# Antibody variants against CD209 antigen-like protein D

Target, CD209 antigen-like protein D from *Saccostrea cucullata*: MIFIHAGEGWMFYGNHYYLNIRSNATWHNAKLACENIGAHLVTIETEEENTWLTETFVPVWDHAECSSWWHCCSHWIGANDIEQEGRFVWTENNNNVTSYSNWYPGEPDDNSGQHCVDLCRHGFWEDASCNKITSYICEMD

Starting Fv, with heavy (H:) and light (L:) chains each numbered sequentially: VH: QITLKESGPTLVKPTQTLTLTCTVSGFSLTDYPVNWIRQPPGKALEWLGVILLVGDTAYNAAFMSRLTITKDNSKNQVVLTMNNMDPVDTATYYCARLEKKKDSAWFDYWGQGTLVTVSS VL: DIQMTQSPSSLSASVGDRVTITCKASQDIEDKLAWYQQKPGKAPKLLIYDASTRATGVPDRFSGSGYGTDFTFTISSLQPEDIATYFCQQYEYDPLTFGQGTKLEIK

Predicted starting complex, target first:
């Protein structure tokens, strides 16, 4: 386990390290990128964790994909229902997403092809196509 | 039932600071952003700004130098502060709830509005 | 800022008439347009979003259409309670902007 180098962008919260990667990736490439550095796509288990991630990493500012304050400004997280539609799990450990979630009203919707979950501005989650290209958050324990 | 209600002074002198309070009921400020919008007499509505769920704000660039929006989630209150008022700022001021839908910004519930007159 | 221009600025019609109001955006806003009704002395009420989707509880006589820059709002059969000002709002570009409104009166 590599503990942080303070100038390299990792942030410590709640006994975990988090890194926001602002390069565009599909969900699968984001997963592999986190794993290649000894991390995983973020697992969000509490409201406090979700709020901190949102405040810390999902800015209101000038990002090509988030030019307006009401736009989602997507960041991939580890939740997905790739193996079984409707059964959302965390990619880190395959545990069900059960104790905490923060879906937009009407999400996850039953439209086919949306198996991957991102964190939006305002802290809400949406399911999206895993081929969507956006930023992502890695977590290291 | 969902309500929003604006309160504050109805008459302000030029150069004074306006403070309006929006009191909400039937929903939580941790669940829905609240916006301020005004309508000058006989003119189109103007969006002023929003306070978002985690307390960050966005303002219309035309007003941002004079405008502050704050909230108190426990009191169900959103406060608009607008400095250096001028007669052209005479308008009906509304607070409005932003509906939660991704990549969208429309207002499903509005207050009744309060007319603020700026004159000496 | 995106300018939203409504036509006409006012109109009079009879109960039962078909009423059409237009809204033109100064740039392509896709379908990111909402329509509101504001009765005299009352708060605005959302009628249509995403150019054509009726909000919950809005009667079928209200409809919207359009994409890009040209949008239409229609009341298929005007009722006495439809006396109001109607206005559009775009939400594709910051800041959010509104049309100047169309005042609808009953003859």
């Amino acid at each position: 386990m590599i503990f942080i180098h303070a100038g390299e962008g990792w942030m410590f919260y709640g006994n975990h390290y988090y890194l926001n990667i602002r390069s565009n990736a599909t969900w699968h490439n984001a997963k592999l990128a986190c794993e290649n550095i000894g991390a995983h796509l973020v697992t969000i288990e509490t409201e406090e964790e979700n709020t901190w991630l949102t405040e810390t990493f999902v800015p209101v500012w000038d990002h090509a994909e988030c030019s307006s304050w009401w736009h989602c400004c997507s960041h991939w997280i580890g939740a997905n229902d790739i193996e079984q539609e409707g059964r959302f799990v965390w990619t880190e450990n395959n545990n069900n997403v059960t104790s905490y979630s923060n879906w937009y009203p009407g999400e996850p919707d039953d439209n086919s092809g949306q198996h991957c979950v991102d964190l939006c501005r305002h802290g809400f989650w949406e399911d999206a196509s895993c081929n969507k290209i956006t930023s992502y958050i890695c977590e290291m324990d | 039932q969902i309500t929003l209600k604006e309160s504050g002074p109805t008459l302000v002198k030029p150069t004074q600071t306006l403070t309006l309070t929006c009191t909400v009921s039937g929903f939580s400020l941790t669940d829905y952003p609240v916006n301020w919008i005004r309508q000058p007499p006989g003119k189109a509505l103007e969006w002023l700004g929003v306070i978002l769920l985690v307390g960050d704000t966005a303002y219309n660039a035309a007003f941002m130098s004079r405008l502050t929006i704050t909230k108190d989630n426990s009191k169900n209150q959103v406060v608009l502060t607008m400095n250096n008022m001028d007669p052209v700022d005479t308008a009906t001021y509304y607070c409005a709830r932003l509906e939660k839908k991704k990549d969208s910004a429309w207002f499903d519930y509005w207050g009744q509005g309060t007319l603020v007159t700026v004159s000496s | 800022d995106i300018q939203m221009t409504q036509s006409p600025s006012s109109l009079s019609a009879s109960v039962g008439d078909r009423v059409t109001i237009t809204c033109k955006a100064s740039q392509d806003i896709e379908d990111k347009l909402a329509w509101y009704q504001q009765k005299p002395g009352k708060a605005p009420k959302l009628l249509i979003y995403d150019a054509s989707t009726r909000a919950t509880g809005v009667p079928d006589r209200f409809s919207g259409s359009g994409y890009g820059t040209d949008f239409t709002f229609t009341i298929s059969s005007l009722q006495p309670e439809d006396i109001a000002t109607y206005f559009c709002q775009q939400y594709e570009y910051d800041p959010l902007t509104f049309g100047q409104g169309t005042k609808l009166e009953i003859k």

All structures and binding effects here are computed, so they are plausible estimates rather than measurements.

## 1. Mutant at H:52 and L:91

The H:p.Leu52Asn + L:p.Tyr91Ser substitutions reduce predicted affinity for the target. In the starting template, H:Leu52 lies against target Trp69 and His122, while the L:Tyr91 backbone hydrogen-bonds to target Trp70. The mutant cannot be placed reliably. Losing nonpolar bulk beside these rings may be the cause, though neither change is tested alone.

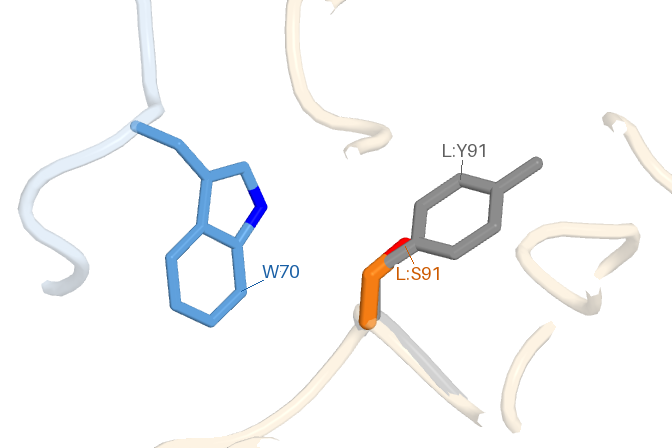
L:p.Tyr91Ser overlaid on the template's pose near target Trp70, with the old side chain gray, the new one orange and target residues blue. Each close-up shows one of several predicted models, with close polar atoms joined by dashes; a bond that most other predictions lack is treated as absent in the text.

## 2. Mutant at H:56 and L:93

Introducing H:p.Asp56Glu + L:p.Tyr93Gly keeps the binder's predicted affinity about level. H:56 shifts from grazing target Val60 to grazing Pro59, and L:93 only brushes target Trp70 with or without its ring. Both positions seem peripheral in this template, which is retained.

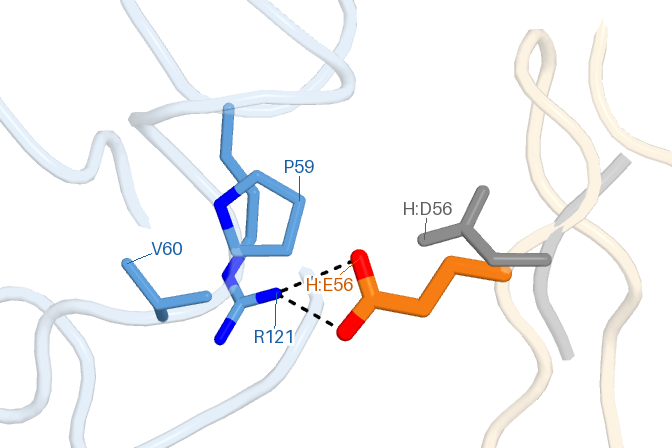
H:p.Asp56Glu with target Pro59, Val60 and Arg121.

## 3. Mutant at H:100 and L:93

When H:p.Lys100Val + L:p.Tyr93Met is tried, modelled binding rises. H:Val100 gives up the lysine's contact with target Phe124 and finds no stable partner, while L:Met93 stays marginal. Elsewhere, H:Asp31, H:Val54 and H:Lys101 gain packing against target Pro105, His122 and Glu107, respectively, as H:Lys102 stops packing against target Tyr104 and Glu126. The benefit may come from this resettling. The mutant becomes the template.

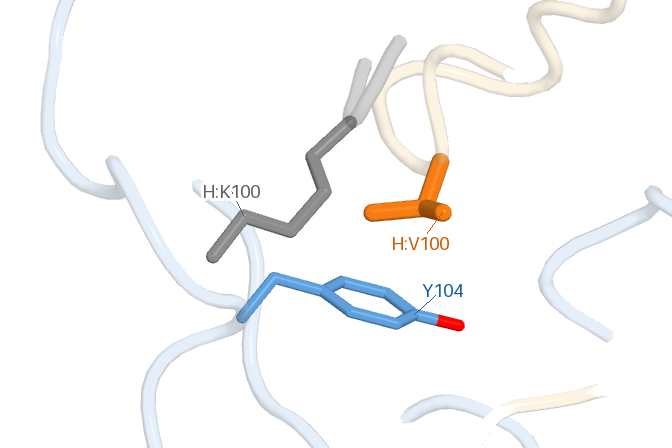
H:p.Lys100Val near target Tyr104, with the old binder overlaid on the new pose.

## 4. Mutant at H:56 and H:100

With H:p.Asp56Glu + H:p.Val100Lys, the binder is predicted to rank far below the template. H:Asp56 now hydrogen-bonds to target His122, whereas H:Val100 has no lasting contact. Two longer side chains may fit this arrangement poorly, but without a credible model of the mutant complex the cause remains uncertain.

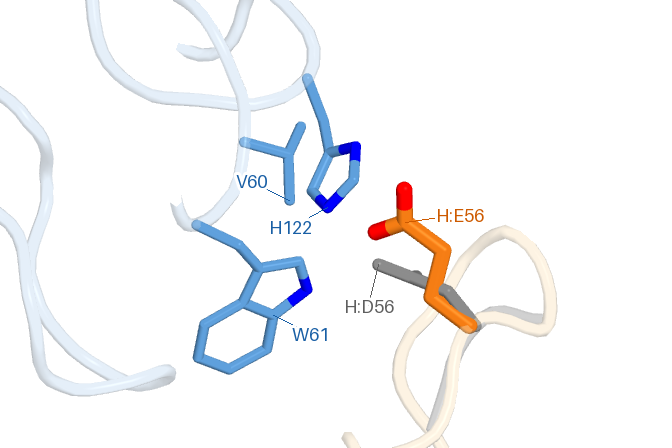
H:p.Asp56Glu overlaid on the template's pose, with target Val60, Trp61 and His122.

## 5. Mutant at H:53, H:105 and L:93

The H:p.Leu53Ile + H:p.Ala105Val + L:p.Met93Lys substitutions enhance predicted affinity. H:Leu53 rests on target Phe124, and isoleucine also reaches Tyr104 and Pro105. H:Val105 offers target Trp70 more nonpolar surface than alanine, while L:93 remains peripheral.

H:Asp56 gains packing against target His122, and H:Asp103 a backbone hydrogen bond to target Trp70. H:Lys101 loses its packing and salt bridge with target Glu107, and H:Lys102 its backbone bond to target Glu126. Better hydrophobic fit plausibly outweighs these losses, though no single change can be credited. All three enter the template.

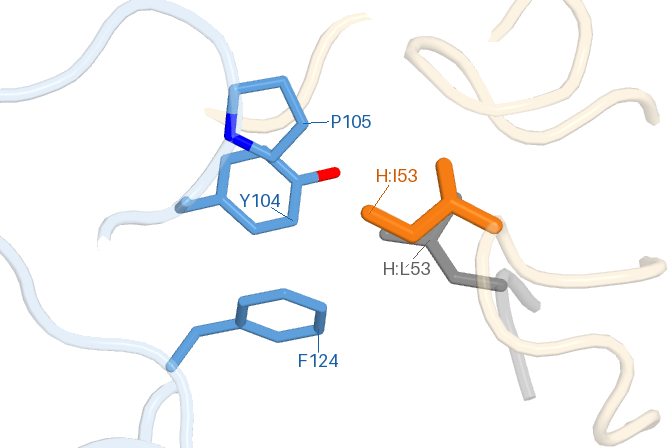
H:p.Leu53Ile with target Tyr104, Pro105 and Phe124.

## 6. Mutant at H:52 and L:94

Introducing H:p.Leu52Ile + L:p.Asp94Thr lowers predicted affinity. H:Ile52 keeps the leucine's partners, target Trp69 and His122. L:Thr94 retains the backbone bond to target Ser68 and contact with Trp70, but loses the aspartate's hydrogen bond to Trp69 and its packing against Ser68 and Trp69. H:Pro33 also replaces H:Trp47 against that tryptophan. A looser hold on this loop may explain the decline.

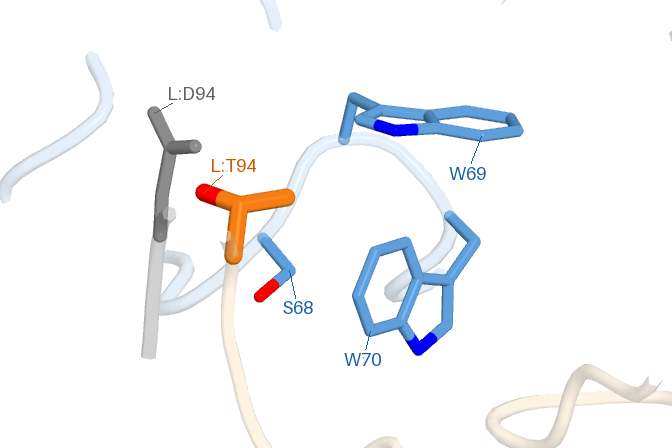
L:p.Asp94Thr with target Ser68, Trp69 and Trp70.

## 7. Mutant at H:31 and H:53

When H:p.Asp31Arg + H:p.Ile53Leu is tried, modelled binding drops. H:31 still meets target Pro105, and H:53 still meets target Tyr104, Pro105 and Phe124, so the contacts do not explain the result. Either the charge reversal or the altered branching could matter.

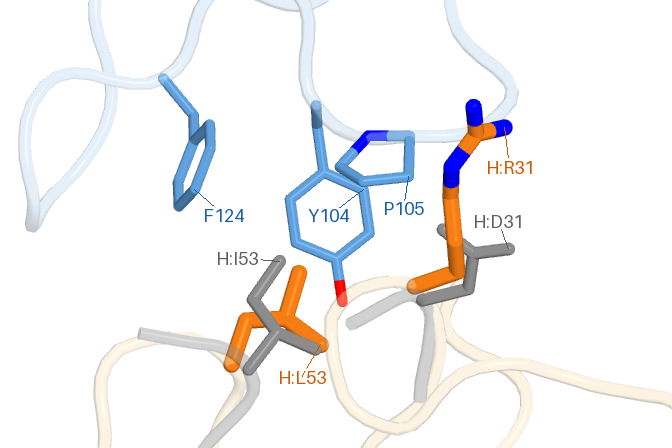
H:p.Asp31Arg + H:p.Ile53Leu with target Tyr104, Pro105 and Phe124.

## 8. Mutant at H:56 and H:100

With H:p.Asp56Glu + H:p.Val100Lys, the binder is expected to rank above the template. H:Glu56 preserves the hydrogen bond and packing with target His122. Where H:Val100 only skims target Trp70 and Tyr104, lysine lies against Tyr104 and forms a salt bridge with Glu126. H:Lys102 also gains packing against target Glu107.

The same pair fares far worse in mutant 4, which suggests that the changes from mutant 5 let these longer side chains settle productively. Both join the template.

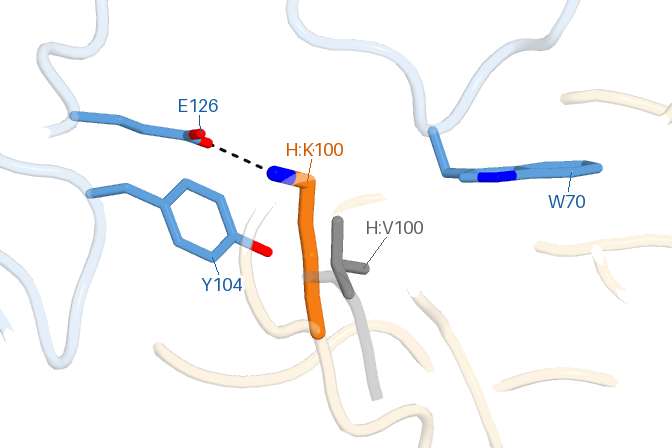
H:p.Val100Lys with target Trp70, Tyr104 and Glu126.

## 9. Mutant at H:102 and L:92

The H:p.Lys102Gly + L:p.Glu92Lys substitutions are roughly neutral for predicted affinity. Glycine removes salt bridges to target Glu107, Asp109 and Asp127, while either residue at L:92 only grazes target Ser68, Trp70 and His71. The contacts leave this tolerance unexplained, although salt bridges often barely repay the cost of shedding water. The template stands.

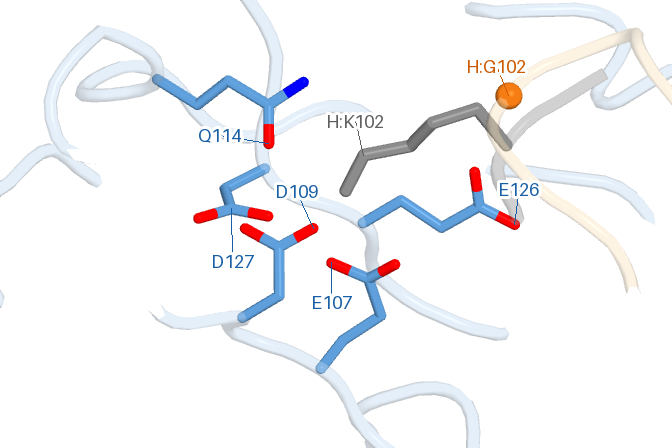
H:p.Lys102Gly with target Glu107, Asp109, Glu126 and Asp127.

## 10. Mutant at H:54 and L:91

Introducing H:p.Val54Lys + L:p.Tyr91Asp lowers computed affinity. H:Val54 touches target His122 and Phe124, but lysine keeps only Phe124. L:Asp91 preserves the backbone bond to target Trp70, and H:Lys102 loses its packing against target Glu107. Both changes put charge beside aromatic rings, where uncharged side chains may fit better.

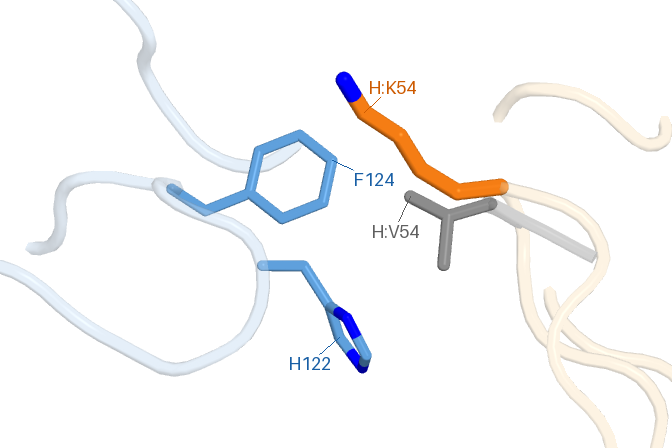
H:p.Val54Lys with target His122 and Phe124.

## 11. Mutant at H:31 and H:102

When H:p.Asp31Val + H:p.Lys102Arg is tried, predicted binding falls. H:31 stays against target Pro105. H:Arg102 trades the lysine's salt bridges for one with target Glu126, touches Ala128 and approaches the like-charged Lys132. Repulsion may contribute, as may the loss of H:Asp31.

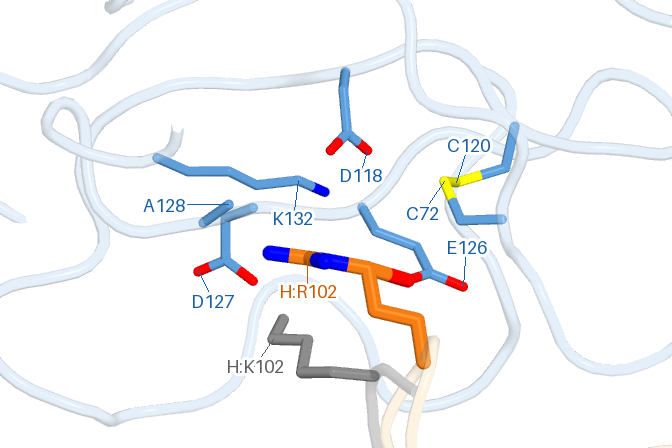
H:p.Lys102Arg with target Glu126, Asp127, Ala128 and Lys132.

## 12. Mutant at H:30 and H:58

With H:p.Thr30Met + H:p.Ala58Met, the binder is predicted to rank alongside the template. H:30 hardly reaches target Pro105 in either form, and H:Met58 meets target Trp69 as alanine does. The extra bulk finds no new partner and is not carried forward.

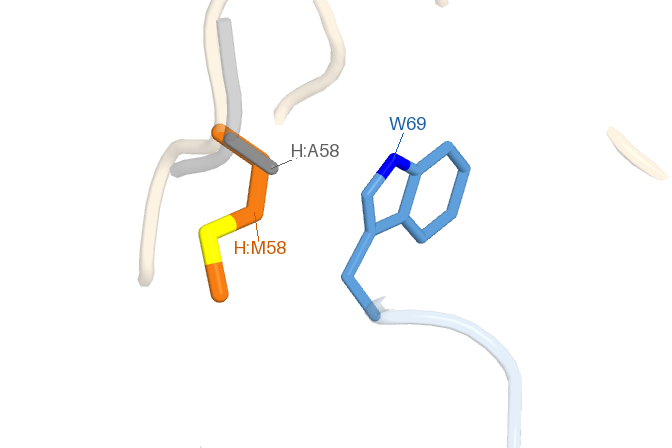
H:p.Ala58Met with target Trp69.

## 13. Mutant at H:54 and L:96

The H:p.Val54Leu + L:p.Leu96Tyr substitutions sharply reduce predicted affinity. In the template, H:Val54 sits against target His122 and Phe124, and L:Leu96 against target Trp69 and Trp70. No dependable binding geometry emerges for the mutant, perhaps because the larger side chains crowd these sites.

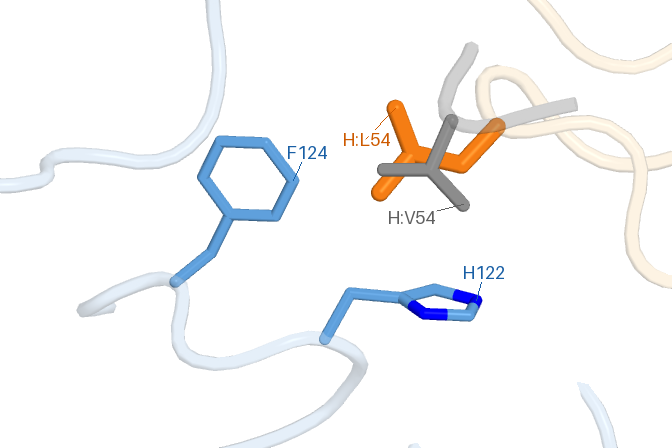
H:p.Val54Leu with target His122 and Phe124.

## 14. Mutant at H:102 and L:94

Introducing H:p.Lys102Leu + L:p.Asp94Ile greatly lowers expected affinity. Nonpolar side chains cannot reproduce the salt bridges of H:Lys102 or the hydrogen bond from L:Asp94 to target Trp69, and the complex cannot be modelled convincingly. Mutants 6 and 9 point toward L:94 as the more sensitive position, though leucine among the target's acids may also be costly.

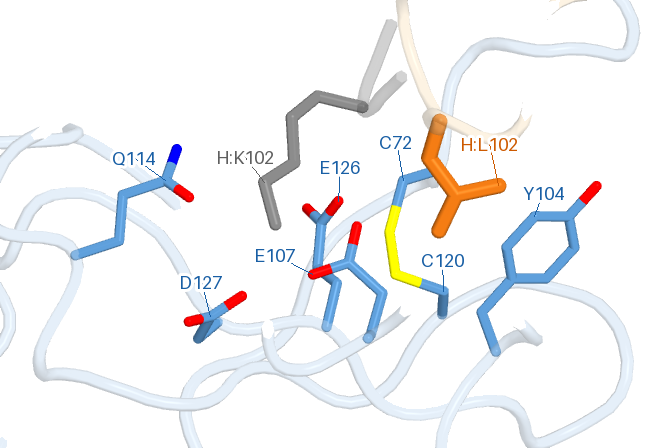
H:p.Lys102Leu with target Tyr104, Glu107, Glu126 and Asp127.

## 15. Mutant at H:54 and L:96

When H:p.Val54Pro + L:p.Leu96Tyr is tried, modelled binding drops steeply. As in mutant 13, the placement is unreliable. The shared tyrosine may be too large for the leucine's place against target Trp69 and Trp70. However, both mutants also remove H:Val54 from target His122 and Phe124, and proline could distort CDR-H2.

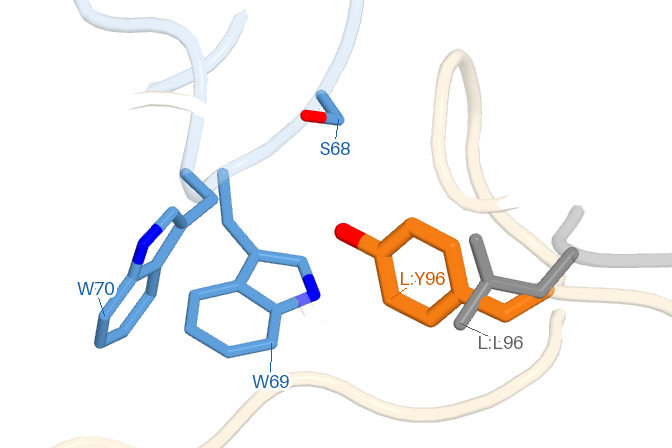
L:p.Leu96Tyr with target Ser68, Trp69 and Trp70.

## 16. Mutant at H:103 and L:92

With H:p.Asp103Asn + L:p.Glu92Lys, the binder is expected to rank level with the template, which is kept. Asparagine preserves the hydrogen bonds to target Trp70 and Cys72 and the packing against His71, suggesting that shape and polarity matter more here than charge. L:92 stays peripheral, and H:Lys102 loses its packing against target Glu107.

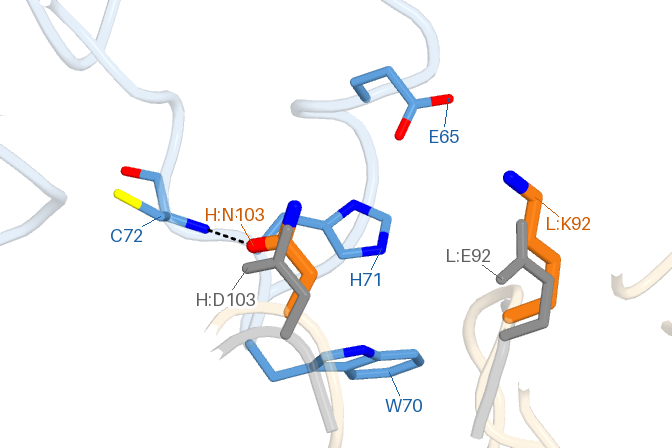
H:p.Asp103Asn + L:p.Glu92Lys with target Glu65, Trp70, His71 and Cys72.

## 17. Mutant at H:31, H:102 and L:96

The H:p.Asp31Trp + H:p.Lys102Arg + L:p.Leu96Phe substitutions reduce predicted affinity. H:Trp31 retains target Pro105, and L:Phe96 retains target Trp69 and Trp70. H:Arg102 touches target Gln114 but keeps only the Asp109 salt bridge. L:Asp94 loses its packing against target Ser68 and its hydrogen bond to Trp69, possibly disturbed by the nearby phenylalanine. Any of the changes could contribute.

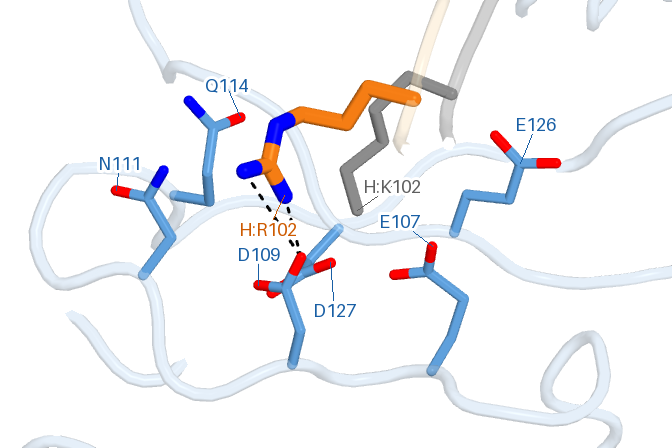
H:p.Lys102Arg with target Glu107, Asp109, Gln114 and Asp127.

## What the target favors

The best design is mutant 8, predicted to bind far better than the start. Its net changes are H:p.Leu53Ile + H:p.Asp56Glu + H:p.Ala105Val + L:p.Tyr93Lys.

Final sequence: VH: QITLKESGPTLVKPTQTLTLTCTVSGFSLTDYPVNWIRQPPGKALEWLGVILIVGETAYNAAFMSRLTITKDNSKNQVVLTMNNMDPVDTATYYCARLEKKKDSVWFDYWGQGTLVTVSS VL: DIQMTQSPSSLSASVGDRVTITCKASQDIEDKLAWYQQKPGKAPKLLIYDASTRATGVPDRFSGSGYGTDFTFTISSLQPEDIATYFCQQYEKDPLTFGQGTKLEIK

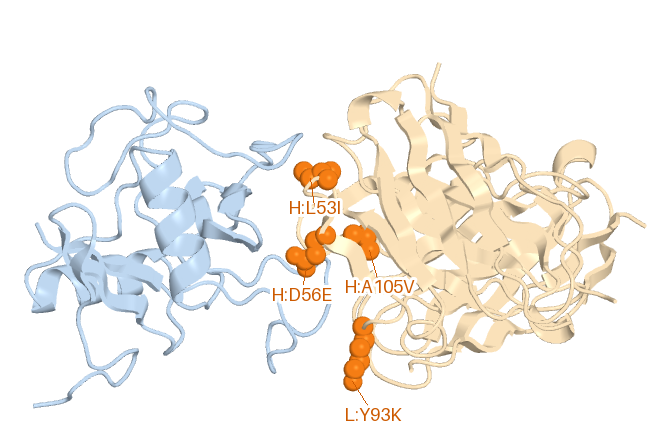
The final complex, with the target pale blue, the binder pale orange and side chains that differ from the start as orange spheres.

The predictions favor a nonpolar cradle for target Trp69 and Trp70, built from H:Trp47, H:Val50, H:Leu52, H:Ala58, H:Leu98, H:Val105 and L:Leu96. Hydrogen bonds from L:Asp94, the L:Tyr91 backbone and aspartate or asparagine at H:103 secure that loop.

Across target Tyr104, Pro105, His122 and Phe124, they favor branched H:Ile53 and H:Val54, flanked by H:Asp31 and hydrogen-bonding H:Glu56. H:Lys100 reaches target Glu126, although its benefit together with H:Glu56 depends on the surrounding sequence. H:Lys102 pairs with the target's acidic patch but appears less essential, and H:30, L:92 and L:93 seem permissive.

Judging from combined changes, the predictions disfavor aromatics at L:96, small polar residues at L:91, arginine or leucine at H:102, and the replacements tried for H:Asp31, H:Leu52, H:Val54 and L:Asp94.